# Shaping a nanobody against a PepSY domain-containing protein

The target is a PepSY domain-containing protein from *Uabimicrobium amorphum*.

Target sequence: MGIFKVTFKLESEYENELLNQSALIERDVDADDLDMVYQILDEGDYTEHIDDSVVIDIDSEEKPIVVNIEYVKIVDSSGTVVYEE

Starting nanobody, numbered sequentially along its chain: QVQLVESGGGSVQAGGSLRLSCAASGTIDSILQMGWFRQAPGKEREGVAALHTGDGKTYYADSVKGRFTVSLDNAKNTVYLQMNSLKPEDTALYYCAAVTLTEVDEVTVTLRVYWGQGTQVTVSA

Here is the predicted structure of the unmutated complex.
């Protein structure tokens, strides 16, 4: 039992590739064990149509054409990496 | 929210130099990258240069490579565009842009592009 640190990778691609980015997002997941963490993440809607709100600036149609988010790393409460792509 | 304020634009002769500045304020911790774009009359806005704040990597449009340099002063939260060997075709309104990522709830993140108001660069033959 403890706090698992789950790292997600967010990637966005724009028509203008100078706006493309990749970022890591870290979330704490409180779970009894790793199997419960997987259940929480697989039942979550973060890998399907989890929408980032992309706010276009004042005169821009600049919206990402691709947005992808996936979990890539899980660290248990002892600091041990228990999942990594 | 992020606010971007450009400065440093002006008129120069071909072959001259200018340095643009873009000061960021507000929720600056959310900025993943800052960049420069430009738009000439009757043309679409095009990317010029970008800098990723995490690793410091820089990116340039082919038309400006070797002439322009983007850099960041973290202490001032200010990105610069050093423009050398300017040509008349560099004449444009130059915009600073920032790509931000903000967590709004436990599962939702917001990816947003902020733009400055622009600063005019005019290069005479």
């Amino acid at each position: 039992m403890g706090i698992f640190k789950v790292t997600f990778k967010l990637e966005s691609e724009y028509e203008n590739e100078l706006l493309n980015q990749s970022a890591l997002i870290e979330r704490d997941v409180d779970a009894d064990d790793l199997d419960m963490v997987y259940q929480i993440l697989d039942e979550g809607d973060y890998t399907e149509h989890i929408d980032d709100s992309v706010v276009i600036d004042i005169d821009s149609e600049e919206k990402p054409i691709v947005v992808n988010i996936e979990y890539v790393k899980i660290v248990d409460s002892s600091g041990t990496v228990v999942y990594e792509e | 929210q992020v606010q971007l304020v450009e400065s440093g634009g002006g008129s120069v002769q071909a072959g001259g130099s200018l340095r643009l500045s873009c000061a960021a304020s507000g929720t600056i911790d959310s900025i993943l990258q800052m960049g420069w774009f430009r738009q000439a009359p009757g043309k679409e806005r095009e990317g010029v240069a970008a800098l990723h704040t995490g690793d410091g990597k820089t990116y340039y449009a082919d038309s400006v490579k070797g002439r322009f340099t983007v850099s960041l002063d973290n202490a001032k939260n200010t990105v610069y565009l050093q423009m050398n060997s300017l040509k008349p075709e560099d004449t444009a309104l130059y915009y600073c842009a920032a790509v931000t990522l903000t967590e709004v709830d436990e599962v939702t993140v917001t990816l947003r592009v902020y733009w400055g108001q622009g600063t005019q660069v005019t290069v005479s033959a």

All structures and binding effects here are computed estimates, and none has been tested by experiment.

## 1. What do Q33->N in CDR1 and V99->T in CDR3 do together?

The mutant ranks higher than the starting design and becomes the template, the design on which further swaps are made and against which they are judged. Q33 hydrogen-bonds to the backbone of target L18 and leans on L19. The shorter N33 keeps that bond and also bonds to the backbone of N20. V99 only grazes the target, whereas the similarly sized T99 rests against L19 and hydrogen-bonds to Q21. Small polar side chains seem to suit this patch, though neither swap can be credited alone.

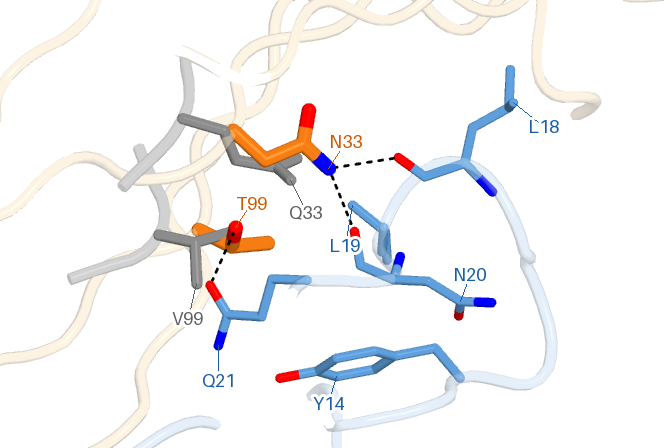
Q33->N and V99->T near target Y14, L18, L19, N20 and Q21, with old side chains gray, new ones orange and target residues blue. Throughout, dashed lines are the polar contacts of just the one model drawn; the discussion ignores those that don't recur across predictions.

## 2. How does L32->K in CDR1 fare?

Predicted affinity rises sharply, and K32 is carried forward. Lysine lies against target strand residues Q21 and A23 just as leucine does, its long hydrocarbon stem being able to stand in for a nonpolar side chain. Nearby, binder N33 settles against target N20, while binder T99 gains contact with Y14 and a bond to the L19 backbone. A positive charge may also suit this acidic target, but the contacts at position 32 do not themselves explain the gain.

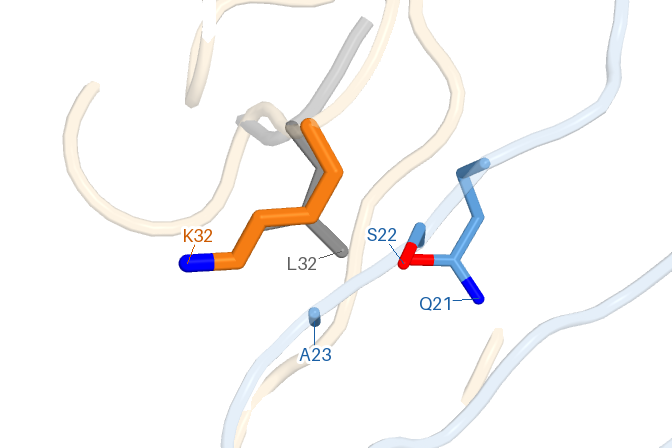
L32->K beside target Q21, S22 and A23.

## 3. What happens with N33->I in CDR1?

This mutant is a much poorer predicted binder, so N33 stays. Isoleucine touches target L19 and Q21 but cannot supply asparagine's hydrogen bond to the L18 backbone. Binder H52 also loses its bond to the target's N20 backbone, and binder K32 leaves A23. The likely lesson is that the exposed backbone here needs a polar partner, which both glutamine and asparagine provide.

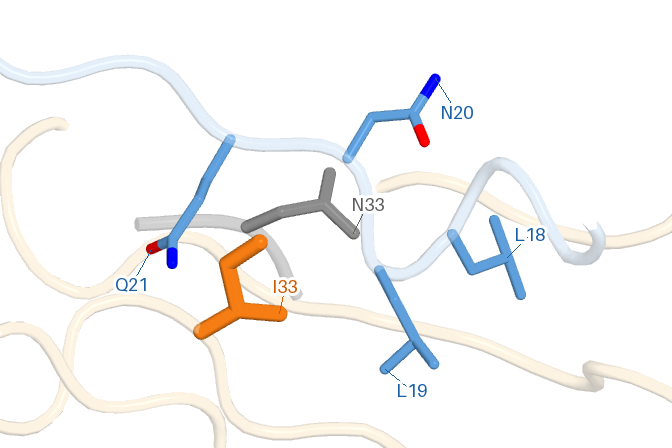
N33->I among target L18, L19, N20 and Q21.

## 4. What comes of L111->G with V113->I in CDR3?

The predicted effect is strongly negative, and the template stands. There, L111 nestles against target L10 and I56 and pairs its backbone with D57 and D59, while V113 touches target Y14 and E62. The mutant cannot be placed reliably on the target, so its contacts are unknown. Glycine removes a nonpolar anchor and loosens the backbone, a plausible cause, although the isoleucine may contribute.

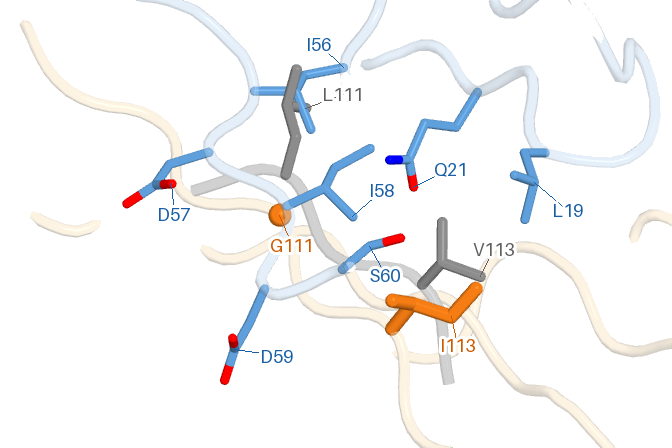
L111->G and V113->I with target L19, Q21 and the stretch from I56 to S60.

## 5. Do E106->Q and V107->I in CDR3 change anything?

The mutant ranks about level with the template, and neither swap is kept. Position 106 bonds to target R27 through its own backbone, which glutamine does as well as glutamate. V107 lies against target S53 and V55 and pairs with the V55 backbone, whereas I107 only brushes R27 and S53. That looser contact carries no evident net cost.

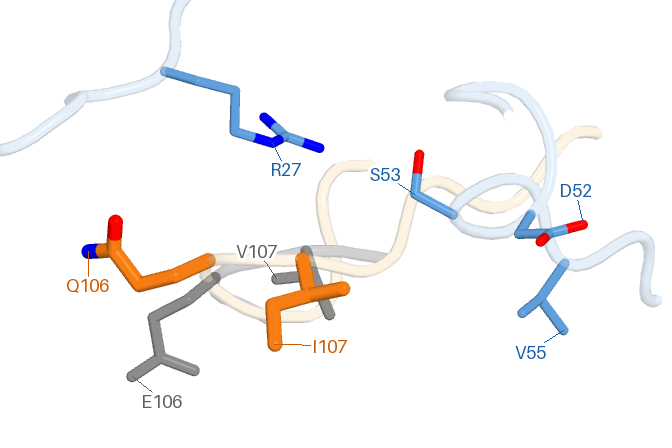
E106->Q and V107->I near target R27, D52, S53 and V55.

## 6. What does T99->Y in CDR3 do?

It is predicted to diminish binding greatly, so T99 remains. Threonine fits against target Y14 and Q21 while bonding to the L19 backbone. With tyrosine, no trustworthy arrangement of the complex emerges. Both residues carry a hydroxyl, but tyrosine holds it at the far end of a large ring, probably too much bulk for this spot.

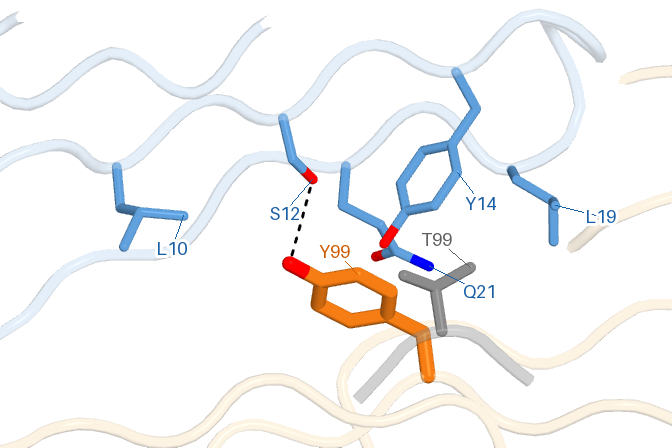
T99->Y with target L10, S12, Y14, L19 and Q21.

## 7. What about E106->D in CDR3?

Predicted affinity is essentially unchanged, and the template keeps E106. Aspartate makes the same bond from its backbone to target R27, consistent with the side chain mattering little here. Binder V107 and V109 gain backbone hydrogen bonds with target S53, but these bring no clear advantage.

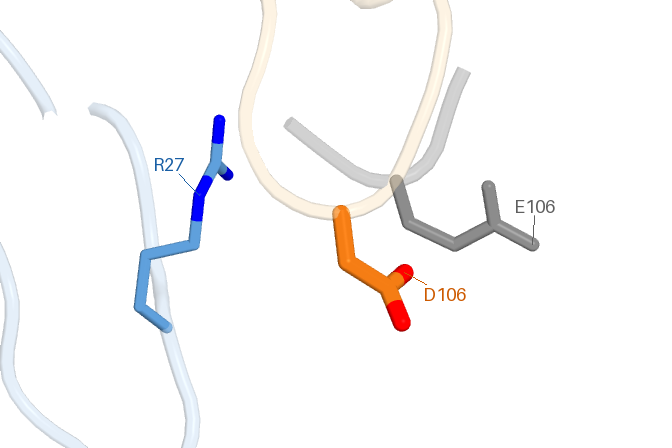
E106->D beside target R27.

## 8. And E106->D combined with V109->I in CDR3?

This mutant is a better predicted binder, and both swaps enter the template. V109 touches target I25 and I56 and pairs its backbone with V55 and D57. I109 instead reaches L10, I25 and V54 and pairs with S53 and V55, so CDR3 shifts along the target's strand. D106 now scarcely meets R27. Since E106->D alone is neutral, isoleucine probably drives the gain, its extra carbon better filling the nonpolar patch.

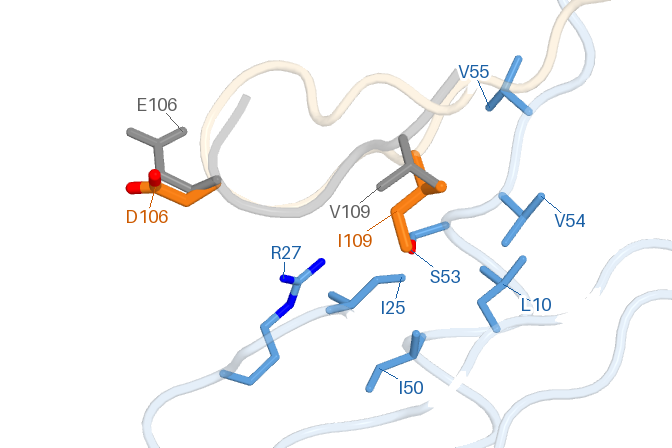
V109->I and E106->D with target L10, I25, R27, I50, S53, V54 and V55.

## 9. How does V104->P in CDR3 turn out?

The mutant ranks far lower and is set aside. Neither valine nor proline makes lasting contact with the target, yet the rest of the loop rearranges. Binder I109 loses its backbone pairing with target S53, and binder T108 and L111 leave V55 and V54, respectively. Binder V107 pairs with V55 instead. Proline restricts backbone shape, so it may bend CDR3 away from its preferred alignment.

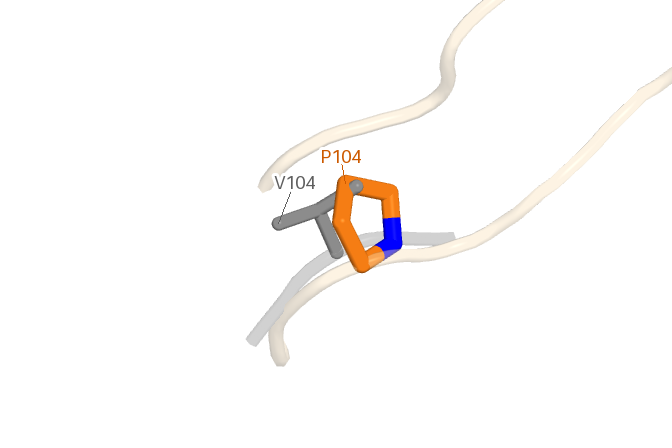
V104->P, with no target residue close enough to draw.

## 10. What if I28->T in CDR1 accompanies V104->P in CDR3?

Predicted affinity again falls steeply, and neither swap is adopted. Both positions stay clear of the target before and after. Binder I109 once more loses its pairing with target S53, and binder L111 loses both its contact with V54 and its pairing with V55. The resemblance to the previous mutant points to proline, with no sign that T28 compensates.

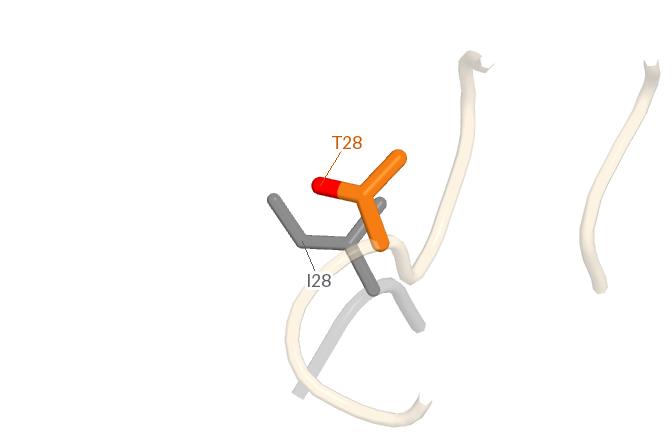
I28->T, with no target residue near enough to show.

## 11. What is the effect of Y59->D in CDR2 with T110->D in CDR3?

The predicted effect is negative, leaving the template as it is. D59 in the binder makes fuller contact with target L18 than the tyrosine does, but offers a charge to a nonpolar residue. T110 rests on target D57, whereas D110 hardly reaches it, perhaps because like charges repel. Binder H52 also loses its bond to the target's N20 backbone, and binder R112 leaves S60. Either aspartate could be responsible.

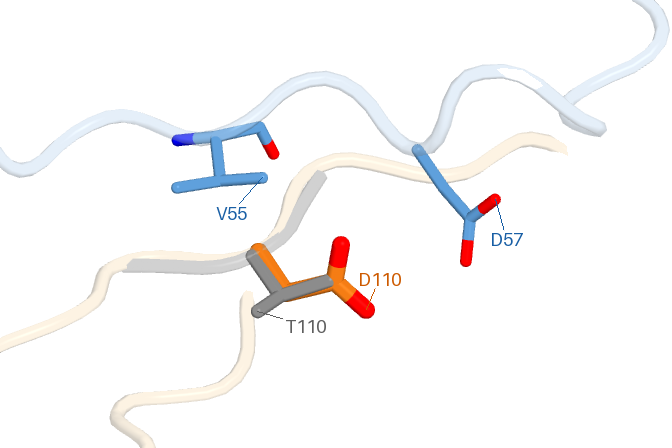
T110->D near target V55 and D57.

## 12. How do L101->D and R112->D in CDR3 play out?

The mutant is a far poorer predicted binder and is dropped. In the template, L101 lies against target L10, and R112 forms salt bridges with the target's loop residues D57 and D59. The mutant has no dependable modeled position. One aspartate puts charge beside a leucine and the other turns attraction into likely repulsion, but their shares of the loss cannot be separated.

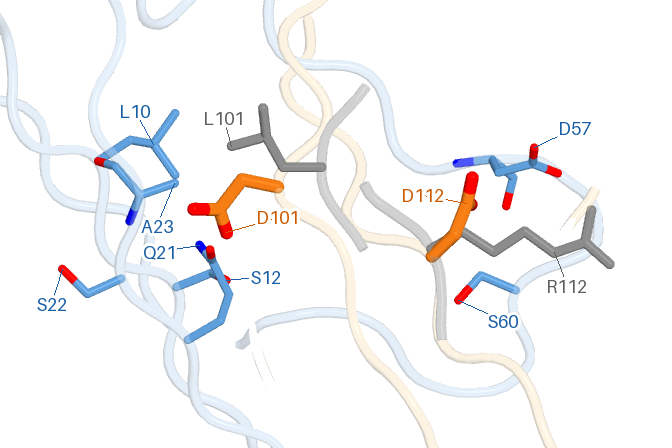
L101->D and R112->D, laid onto the template's pose, with target L10, S12, Q21, S22, A23, D57 and S60.

## 13. What follows from E103->W and V113->I in CDR3?

Together they are predicted to diminish binding markedly, so neither is kept. Tryptophan gives up the salt bridge from E103 to target R27 and touches V54 instead. I113 retains valine's contacts with target Y14 and E62 and also reaches L19, while binder T99 loses its hold on Y14 and the L19 backbone. The lost charge pair, crowding around T99, or both could account for the result.

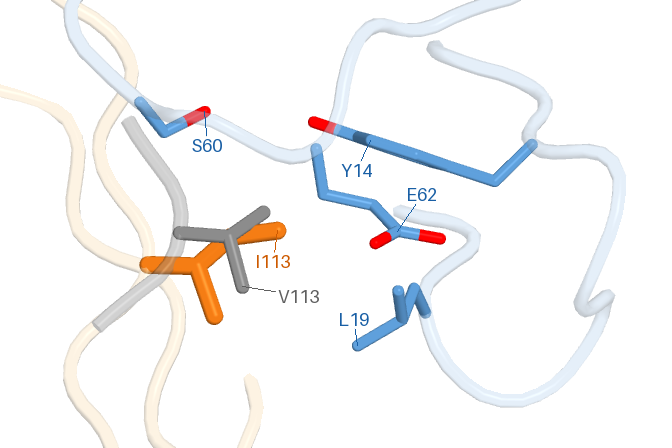
V113->I among target Y14, L19, S60 and E62.

## 14. What happens when T99->V and I109->V restore the starting residues in CDR3?

The mutant ranks much lower, and the template retains T99 and I109. V99 touches target Y14, L19 and Q21 but has no hydroxyl for the bond to the L19 backbone. V109 leaves target L10, I25 and V54 for I56 and returns to pairing with V55 and D57. This agrees with the earlier gains at these positions, without showing which matters more.

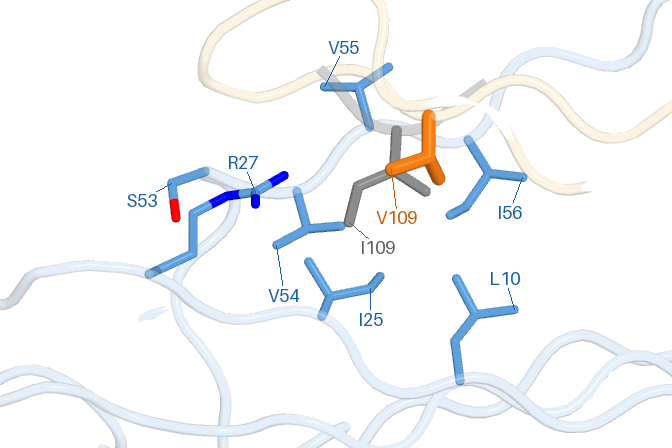
I109->V with target L10, I25, R27 and the stretch from S53 to I56.

## 15. What about I109->V paired with R112->P in CDR3?

Predicted affinity falls a long way, and the template is unchanged. No convincing complex is modeled, so only the old contacts offer clues. Valine shortens the side chain that meets target L10, I25 and V54. Proline removes the charge that pairs with target D57 and D59 and may distort the adjoining backbone. Since the previous mutant can still be placed with V109, proline is a likely contributor.

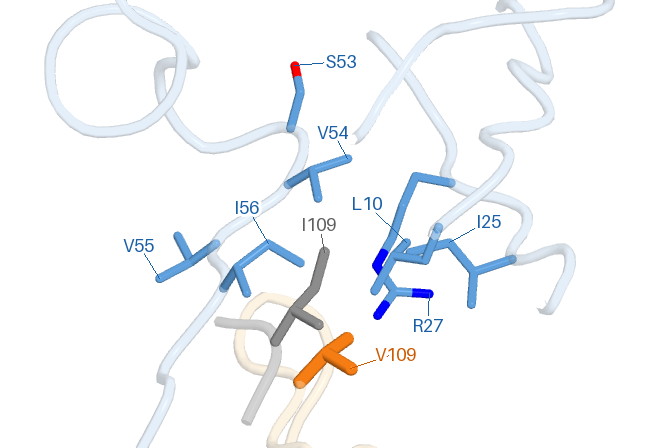
I109->V near target L10, I25, R27, S53, V54, V55 and I56.

## 16. How does A97->F in CDR3 compare?

It makes a poorer predicted binder, so A97 stays. Alanine is only just within reach of target helix residue L19, and phenylalanine makes fuller contact. However, binder T99 loses its contact with target Y14 and its bond to the L19 backbone. The ring appears to gain nonpolar contact at the expense of its neighbor's fit.

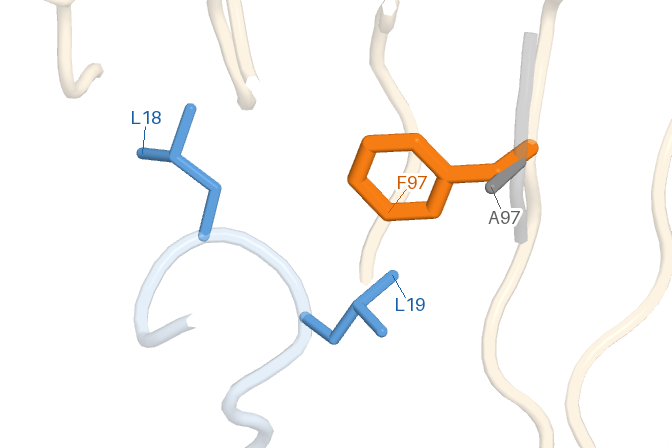
A97->F beside target L18 and L19.

## 17. What do E103->T and R112->H in CDR3 bring?

The predicted effect is heavily negative, and both swaps are discarded. T103 loses the salt bridge to target R27 and merely skims I25. H112 touches target D59 and S60 and bonds to the D59 backbone, but this shorter, mostly neutral residue lacks arginine's salt bridges. Backbone pairing also slips at binder I109 and L111. The charge pairs probably help hold CDR3 in place, though neither is tested alone.

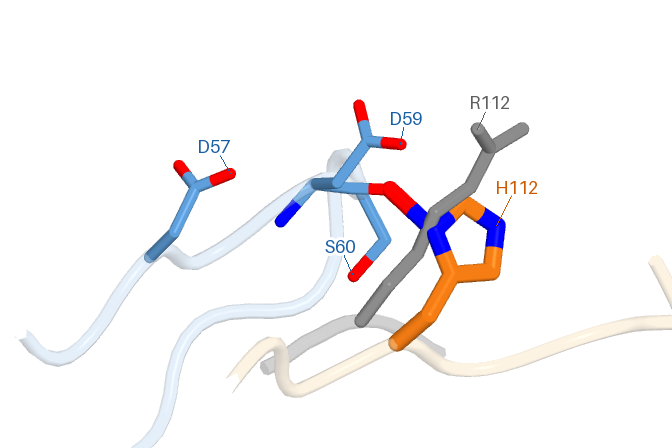
R112->H with target D57, D59 and S60.

## 18. What does I28->T in CDR1 do by itself?

The mutant ranks about the same as the template, which keeps I28. Neither side chain has a persistent contact with the target. This neutral result supports proline as the cause of the loss in mutant 10.

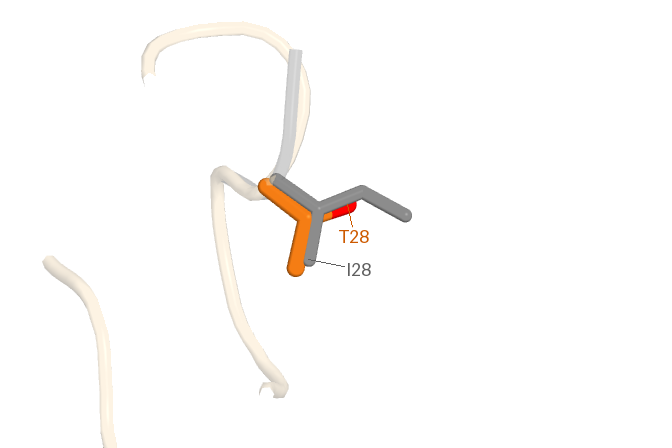
I28->T on its own, with no target residue within drawing range.

## What does this target want from a binder?

The best design is mutant 8, carrying L32->K, Q33->N, V99->T, E106->D and V109->I. It ranks far higher than the start, and its interface is modeled with confidence.

Final sequence: QVQLVESGGGSVQAGGSLRLSCAASGTIDSIKNMGWFRQAPGKEREGVAALHTGDGKTYYADSVKGRFTVSLDNAKNTVYLQMNSLKPEDTALYYCAATTLTEVDDVTITLRVYWGQGTQVTVSA

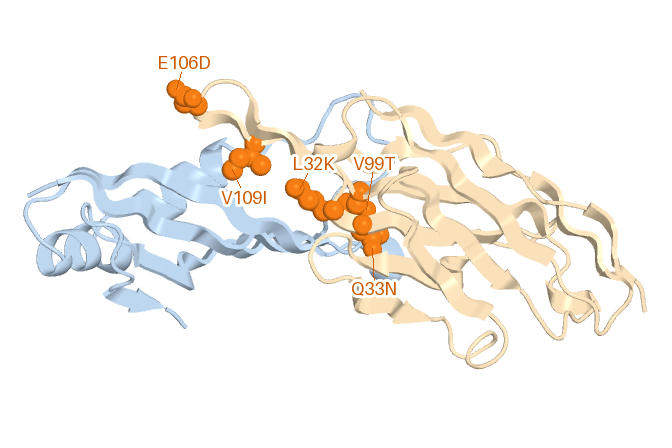
The whole final complex, with the target pale blue, the binder pale orange and side chains that differ from the start as orange spheres.

The predictions favor a CDR3 that runs alongside the target's strand, pairing backbones from S53 to D57. Nonpolar binder residues line this contact: I109 against L10, I25 and V54, L111 against V54, and L101 against L10. Complementary charges flank it, with binder E103 facing target R27 and binder R112 facing D57 and D59, although the evidence for these comes from paired swaps.

Around target L18 to Q21, the predictions favor small hydrogen-bonding side chains at binder positions 33 and 99, with lysine at 32 and a small residue at 97. Binder F37, A50 and W115 supply nonpolar contact with target L18 or L19, and binder H52 bonds to the N20 backbone, though none of these is varied. Binder positions 28 and 106 tolerate the swaps tried.

The models argue against bulky rings at 97 or 99, isoleucine at 33, and proline at 104, even though that position lies off the interface. More tentatively, they disfavor glycine at 111, proline at 112, and acidic side chains facing the target's D57 and D59.